# Minibinder mutations at the surface of a SUKH-3 domain

Target, a SUKH-3 domain-containing protein from Actinomycetes: MDLDVSSESRAALAAQGWTKDRSVDVSALIGRLEAVGFRVDDWMRGVLGSLVGIRVSPVNEDGVNFQNGDPFVVDPLAIGVRHFSEARELQDRFKVTFCPLGWWLCRSHVYFSTEGPVVASLPGVIWHVGSTLSEAIDMMLLGNRPLVRLLSEDGMESRDF

Starting binder, 66 residues: SERKEVIRELRDKHPGMYAMLKREYAKGKLGLSKEDIKELKEAIGDPKKYKKVYKKFKKRFDKDMD

A model of the two together, with the target as the first chain:
């Protein structure tokens, strides 16, 4: 599966063993995701087969938009098996079908969709990572635009602790 | 206040640290001393100091998770 990512992102993926022809057998992984309630279409299966097991550090940790040293880690079972209720809430909020992808930003849960949107979720915060998978990969690896919060519950910022 | 300013700046410039703090806050046990806030403030805009501070807090909170 070819990804419409920047040349810098493509090089970073390739350094971790990714190629456009990468295709890992994800049938058992998908079976486990579906058993807990996820709906994984053929395109999502292709994405997972291409990316599962990839761990990529950001190309530029000291970006002008924000600093980040946390890797993008493709491990959908690590988040999906225990967090279907989170995914269901996100699907209702954004009116898309999400599939778990892995971790970013200190183990925030990354979900992608056939509709395009990619989000990173943790309690009280939802980040917009990209409007397409390729845009989201560029964001996570390059920090090439300001990181947008789609939800940030008031609490930590308004309390003295 | 200084605390609110530091948290807002982390949210904008250091999303990994912000995510770490938010996760601990959601557990109901996040406590940041005045010394912690000063350390975080001094790390903002200093990439070398930030890396040390991030690693320090990660180790502290990973230990708390166990």
């Amino acid at each position: 599966m070819d990804l419409d990512v920047s040349s810098e992102s493509r090089a970073a993926l390739a350094a971790q063993g990714w190629t456009k022809d990468r295709s890992v057998d994800v049938s058992a992984l998908i079976g486990r995701l579906e058993a807990v309630g996820f709906r994984v279409d053929d395109w999502m299966r292709g994405v997972l087969g291409s990316l599962v097991g990839i761990r990529v550090s950001p190309v530029n940790e000291d970006g002008v938009n924000f600093q980040n040293g946390d890797p993008f880690v493709v491990d959908p079972l690590a988040i999906g098996v225990r967090h279907f209720s989170e995914a269901r809430e996100l699907q209702d909020r954004f009116k898309v079908t999400f599939c778990p992808l892995g971790w970013w930003l200190c183990r925030s849960h990354v979900y992608f969709s056939t509709e395009g949107p990619v989000v990173a979720s943790l309690p009280g915060v939802i980040w917009h990572v990209g409007s397409t998978l390729s845009e989201a990969i560029d964001m996570m690896l390059l920090g090439n635009r300001p990181l947008v919060r789609l939800l940030s519950e008031d609490g930590m910022e308004s309390r003295d602790f | 206040s200084e605390r609110k300013e530091v948290i807002r700046e982390l949210r904008d410039k250091h999303p990994g640290m912000y995510a770490m703090l938010k996760r601990e806050y959601a557990k109901g046990k996040l406590g940041l001393s005045k010394e912690d806030i000063k350390e975080l403030k001094e790390a903002i805009g200093d990439p070398k100091k930030y890396k040390k501070v991030y690693k320090k807090f990660k180790k502290r909170f990973d230990k708390d998770m166990d």

The site combines hydrophobic strand residues (target L105, L122, V125, W127) with loops around target Q67, C106 and R149 and the tail ending at target F161. All structures and binding changes are computed, and none is confirmed by measurement. Each candidate is compared with the working design, the best so far. Residues belong to the binder unless assigned to the target.

## Helix 2 and neighboring contacts

The first candidate carries M20Q, L32F and Y54L. M20 lies against target C106, L32 against target F161, and Y54 hydrogen-bonds to target D70. The predicted effect is unfavorable. Q20 keeps its contact, but F32 only grazes the target and L54, lacking a hydroxyl, loses target D70, which may contribute.

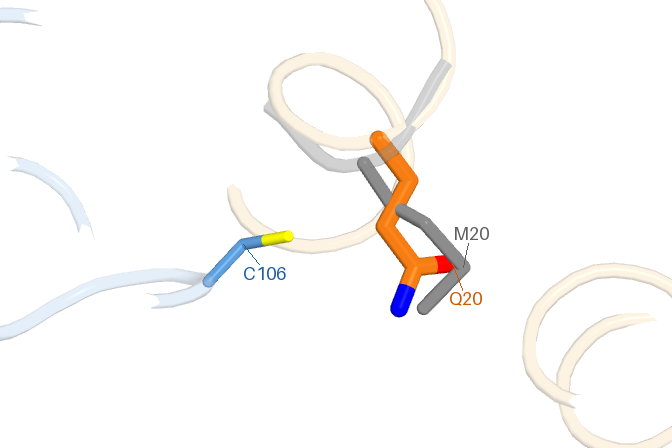
M20Q beside target C106, with the old side chain gray, the new one orange and target residues blue. Only one of the repeated predictions is pictured each time, with dashes for its possible hydrogen bonds; the text follows the consensus of the predictions, so the two can differ.

K22D comes with L30R. K22 lies along target L122, G124, V125 and M156 and pairs with target E157, while L30 touches target F161. With these mutations, modelled association deteriorates sharply, and no reliable pose emerges. A short carboxylate plausibly suits neither the hydrophobic surface nor its acidic neighbor.

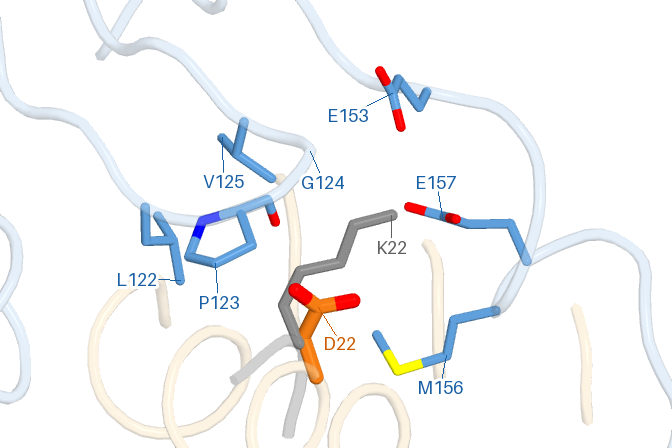
K22D laid onto the working design's pose, near target L122, V125 and E157.

H14F, Y18A and K22M alter the hydrogen bond from H14 to target Q67, the packing of Y18 on target W127, M156 and E157, and the K22 contacts. Predicted affinity stays about level, so the working design stands. The pose shifts: F14 still meets target Q67, M22 rests on target V125, and A18 disengages. New helix 4 contacts with target C106 and R107 may compensate.

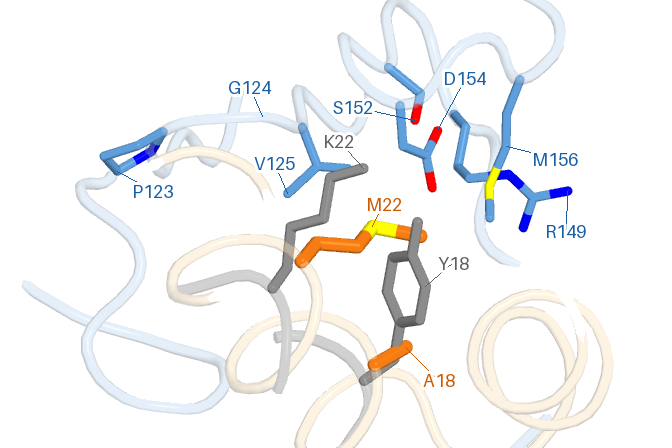
K22M and Y18A with target V125, R149 and M156.

Next are R3E, M20V and L21Q. R3 hydrogen-bonds to the target F161 backbone, M20 touches target C106, and L21 touches target M156. No appreciable effect is predicted, and none is retained. V20 holds its contact while E3 and Q21 let go, suggesting that those lost contacts are dispensable here.

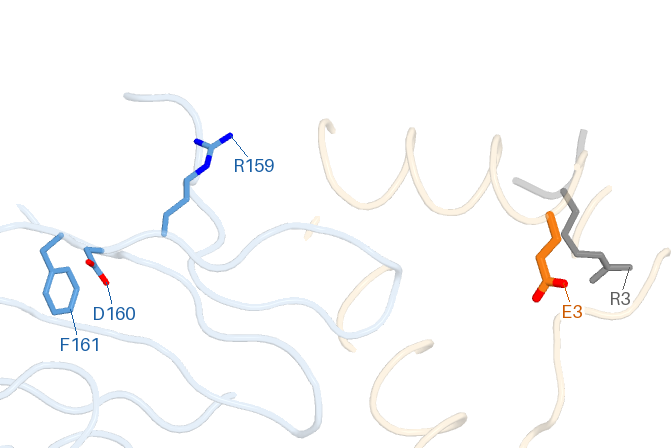
R3E near target R159, D160 and F161.

K4L, I7R and P15D replace residues that rest on target S158, target E157 and the target F66/L105/L147 cluster, respectively. Computed association deteriorates greatly, leaving no dependable pose. Placing a charge in that hydrophobic cluster is a likely cost, although the mutations are not separated.

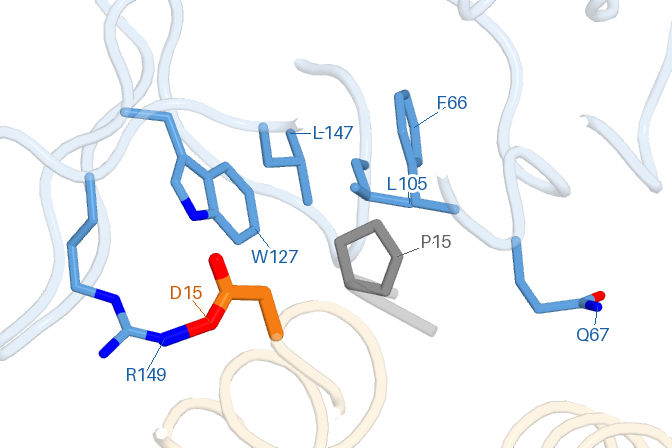
P15D among target F66, L105 and L147.

K22R revisits the lysine beside target V125 and E157, together with M65L at a helix 4 position without steady contact. The pair improves predicted affinity and becomes the working design. R22 keeps the salt bridge and most of the packing, and hydrogen-bonds to the target G124 backbone, while L65 brushes target R107. Arginine may help by combining reach with a broad hydrogen-bond donor group.

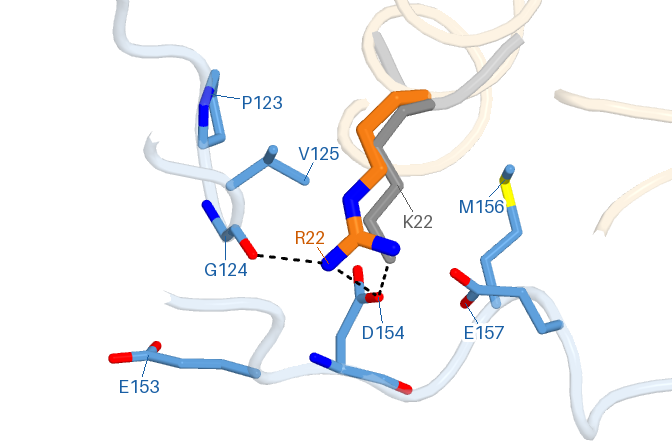
K22R with target G124, V125 and E157.

P15V, Y25F and Y54L follow. P15 occupies the hydrophobic cluster, Y25 packs along the target's tail and hydrogen-bonds to target R159, and Y54 bonds to target D70. The prediction is strongly unfavorable, with no credible pose. Both tyrosine hydroxyls are gone, and valine may not reproduce proline's shape at the start of helix 2.

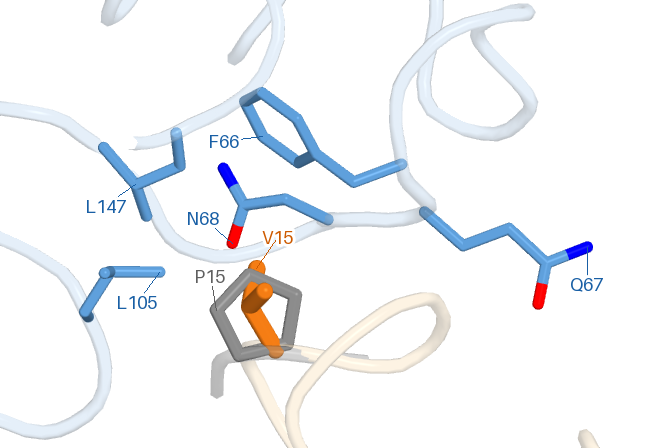
P15V with target F66, L105 and L147.

L21V, R22N and P47Q change L21 on target M156, R22 beside target V125 and E157, and P47 on target D62 and Q67. Association is expected to deteriorate markedly. V21 moves to target F161, and Q47 keeps only target D62. N22 finds new hydrogen bonds but no salt bridge, and I7 and Y18 also leave target E157. Asparagine may be too short here.

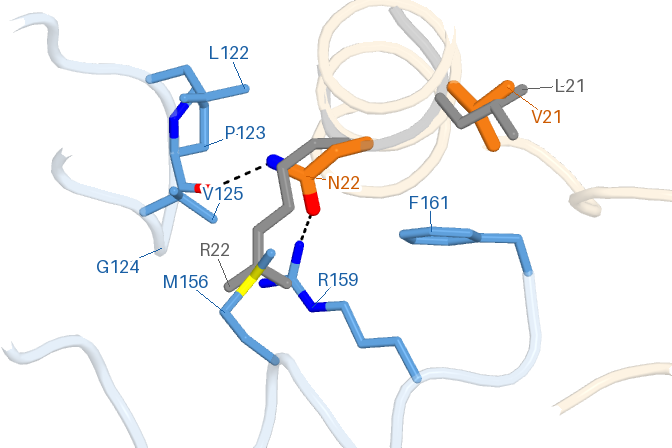
R22N and L21V with target L122, P123, R159 and F161.

## The target C106–R107 patch and the binder's periphery

M20L, R23M and D62E all concern this patch. M20 touches target C106, R23 bonds to the patch's backbone but lies near the like charge of target R107, and D62 pairs with that arginine. Predicted affinity improves, and all three are carried forward. L20 keeps its contact, M23 packs against target C106, R107 and L122, and E62 disengages. Trading charge repulsion for hydrophobic packing is a plausible explanation.

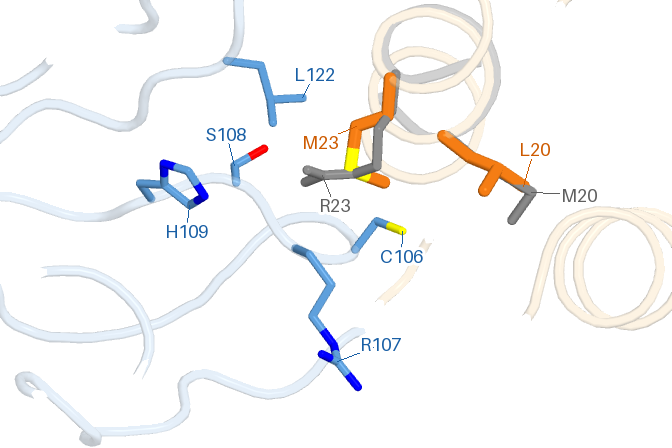
R23M and M20L with target C106, R107 and L122.

E42D in helix 3 and D46N in the following loop alter residues with no stable target contact. The modelled effect is neutral, and neither is kept. Both replacements also stay off the interface, which probably explains the indifference.

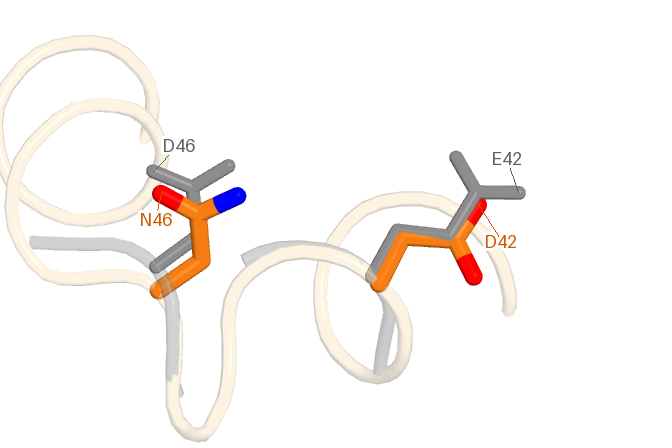
E42D and D46N, with no target residue near enough to draw.

L21F, Y25R and K51I replace L21 on target M156, Y25 on target G155 and M156, and K51, which pairs with target E61 and D62. Predicted association falls steeply. F21 and R25 shift toward target F161, and I51 cannot form salt bridges. Losing these and the packing around target M156 may both matter.

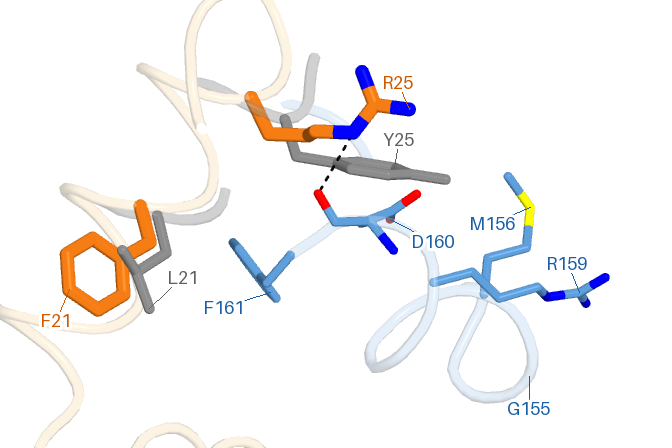
Y25R and L21F with target M156, D160 and F161.

L20K, Y25E and Y50W change the residues contacting target C106, target G155 and M156, and target Q67, respectively. They greatly weaken predicted affinity, and the binder cannot be placed with confidence. Charges at two packing positions could be responsible, as could the bulkier W50.

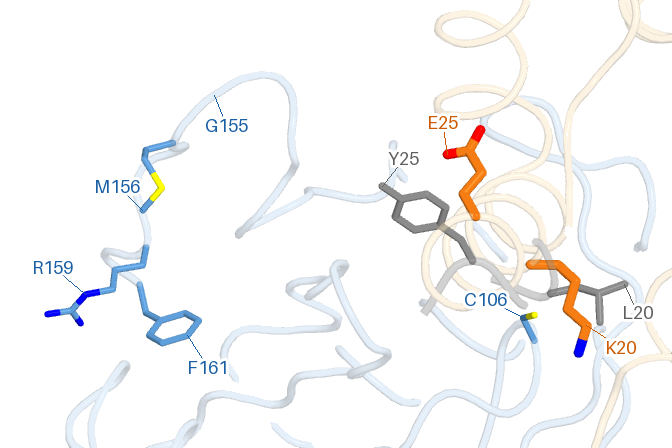
Y25E and L20K near target C106, G155 and M156.

## Helix 1 and the surrounding interface

R11E is combined with G16A and Y50F. R11 pairs with target E157 but sits close to the positive target R149, G16 grazes target D70, L105 and C106, and Y50 touches target Q67. The prediction is favorable, and this becomes the working design. E11 forms salt bridges with target R149 and R159 and hydrogen-bonds to target W127. A16 packs on target L105, while F50 disengages. Better charge complementarity and the added methyl group may each contribute.

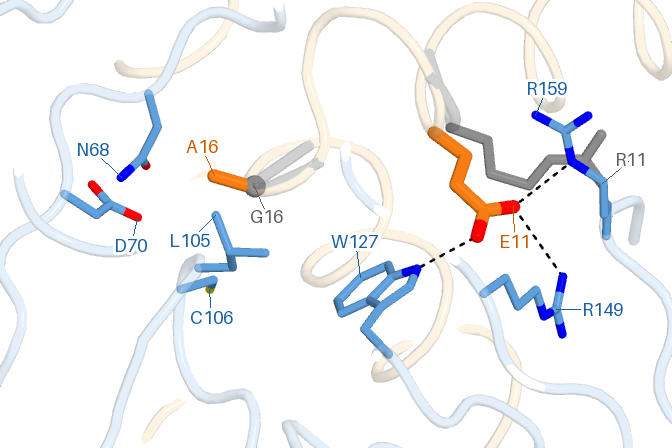
R11E and G16A with target L105, W127, R149 and R159.

R3M, R22Q and P47I come next. R3 bonds to the target F161 backbone, R22 packs on target L122, V125 and F161 and bonds to nearby backbone, and P47 skims target D62 and Q67. Modelled association deteriorates. M3 and I47 pack against their predecessors' partners, but the pose shifts and Q22 turns toward target D154–M156. The loss of I7 and R8 contacts with the tail may outweigh the new packing.

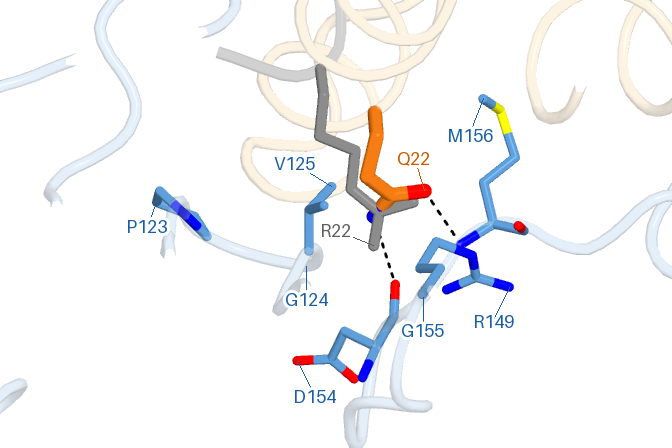
R22Q with target V125, D154 and M156.

M23E and K51N replace the methionine on target C106, R107 and L122 and the lysine paired with target E61 and D62. They weaken predicted affinity. E23 touches only target R107, without a salt bridge, and N51 merely brushes target Q67. Position 23 appears to favor hydrophobic packing over either charge, though the lost K51 pairing could also explain the decline.

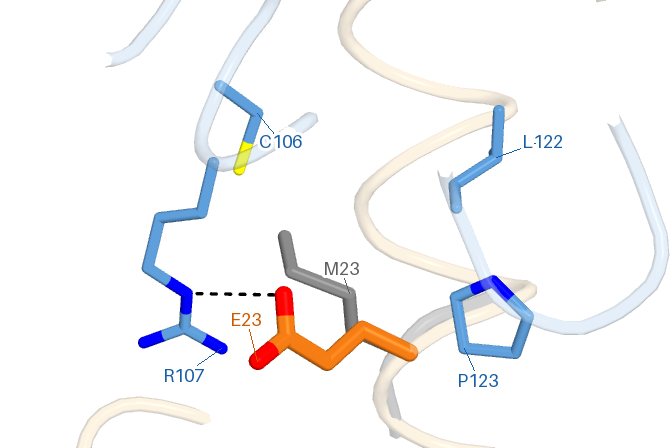
M23E with target C106, R107 and L122.

E11W, H14S and L65M alter the E11 network with target W127, R149 and R159, the H14 bond to target Q67, and the L65 contact with target R107. The computed effect is strongly unfavorable. W11 packs on target R149 and E157 but forms no salt bridges, S14 scarcely reaches target Q67, and M65 detaches. Tryptophan's bulk seems a poor substitute for a matched charge.

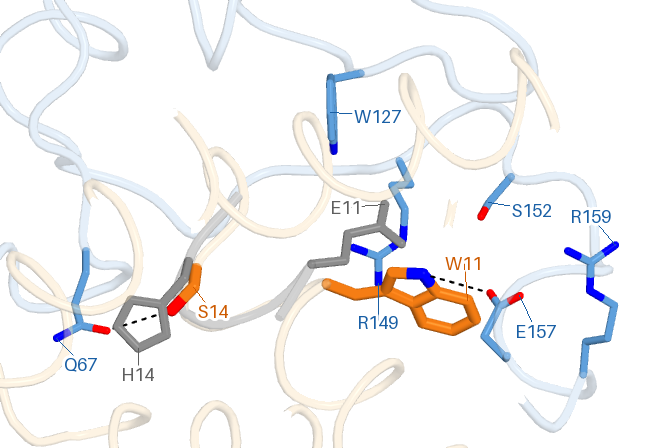
E11W and H14S with target Q67, W127, R149 and R159.

I7P, R8S and L20I change I7 on target F161, R8 on target R159 and D160, and L20 on target C106. Association is predicted to deteriorate severely. I20 keeps its contact, but P7 and S8 make none, and R3 and K4 lose their contacts with the tail. Proline probably distorts helix 1, while serine cannot replace the R8 salt bridge to target D160.

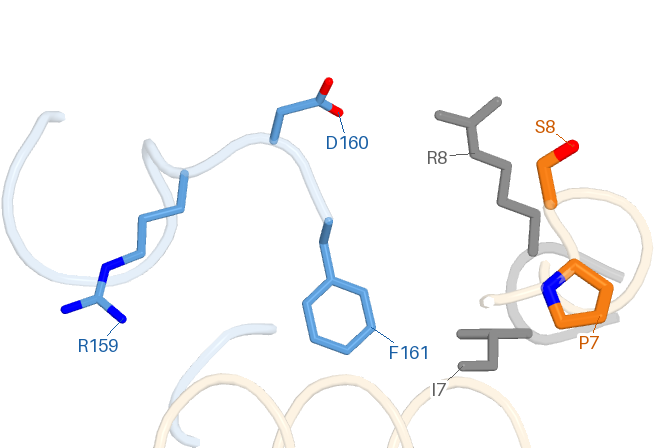
R8S and I7P near target R159, D160 and F161.

## The whole interface

The best design overall carries R11E, G16A, M20L, K22R, R23M, Y50F, D62E and M65L. Its predicted binding is far better than the starting binder's, and its interface is modelled with confidence.

Final binder: SERKEVIRELEDKHPAMYALLRMEYAKGKLGLSKEDIKELKEAIGDPKKFKKVYKKFKKRFEKDLD

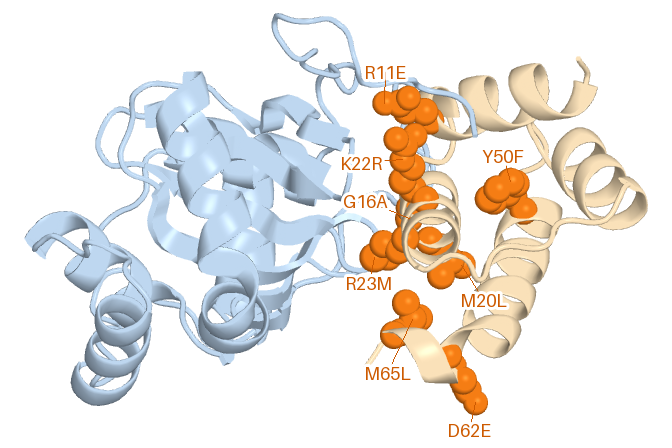
The final complex, with the target pale blue, the binder pale orange and side chains that differ from the start as orange spheres.

Because the mutations come in groups, preferences at single positions are inferences. The predictions favor a hydrophobic face on helix 2: P15 in the target F66/L105/L147 cluster, A16 on target L105, L20 on target C106 and M23 reaching target L122. Position 22 favors a long side chain beside target V125, with arginine in the best design and methionine tolerated in one combination. Tyrosine is favored at position 25, against target F161.

Around this face, the predictions favor matched polar groups: E11 between target R149 and R159, K4 and R8 toward target D160, K51 toward target E61 and D62, and Y54 and K58 toward target D70. They argue against replacing P15 or Y25, shortening residue 22 to aspartate or asparagine, placing charges at positions 20 and 23, and introducing proline within helix 1.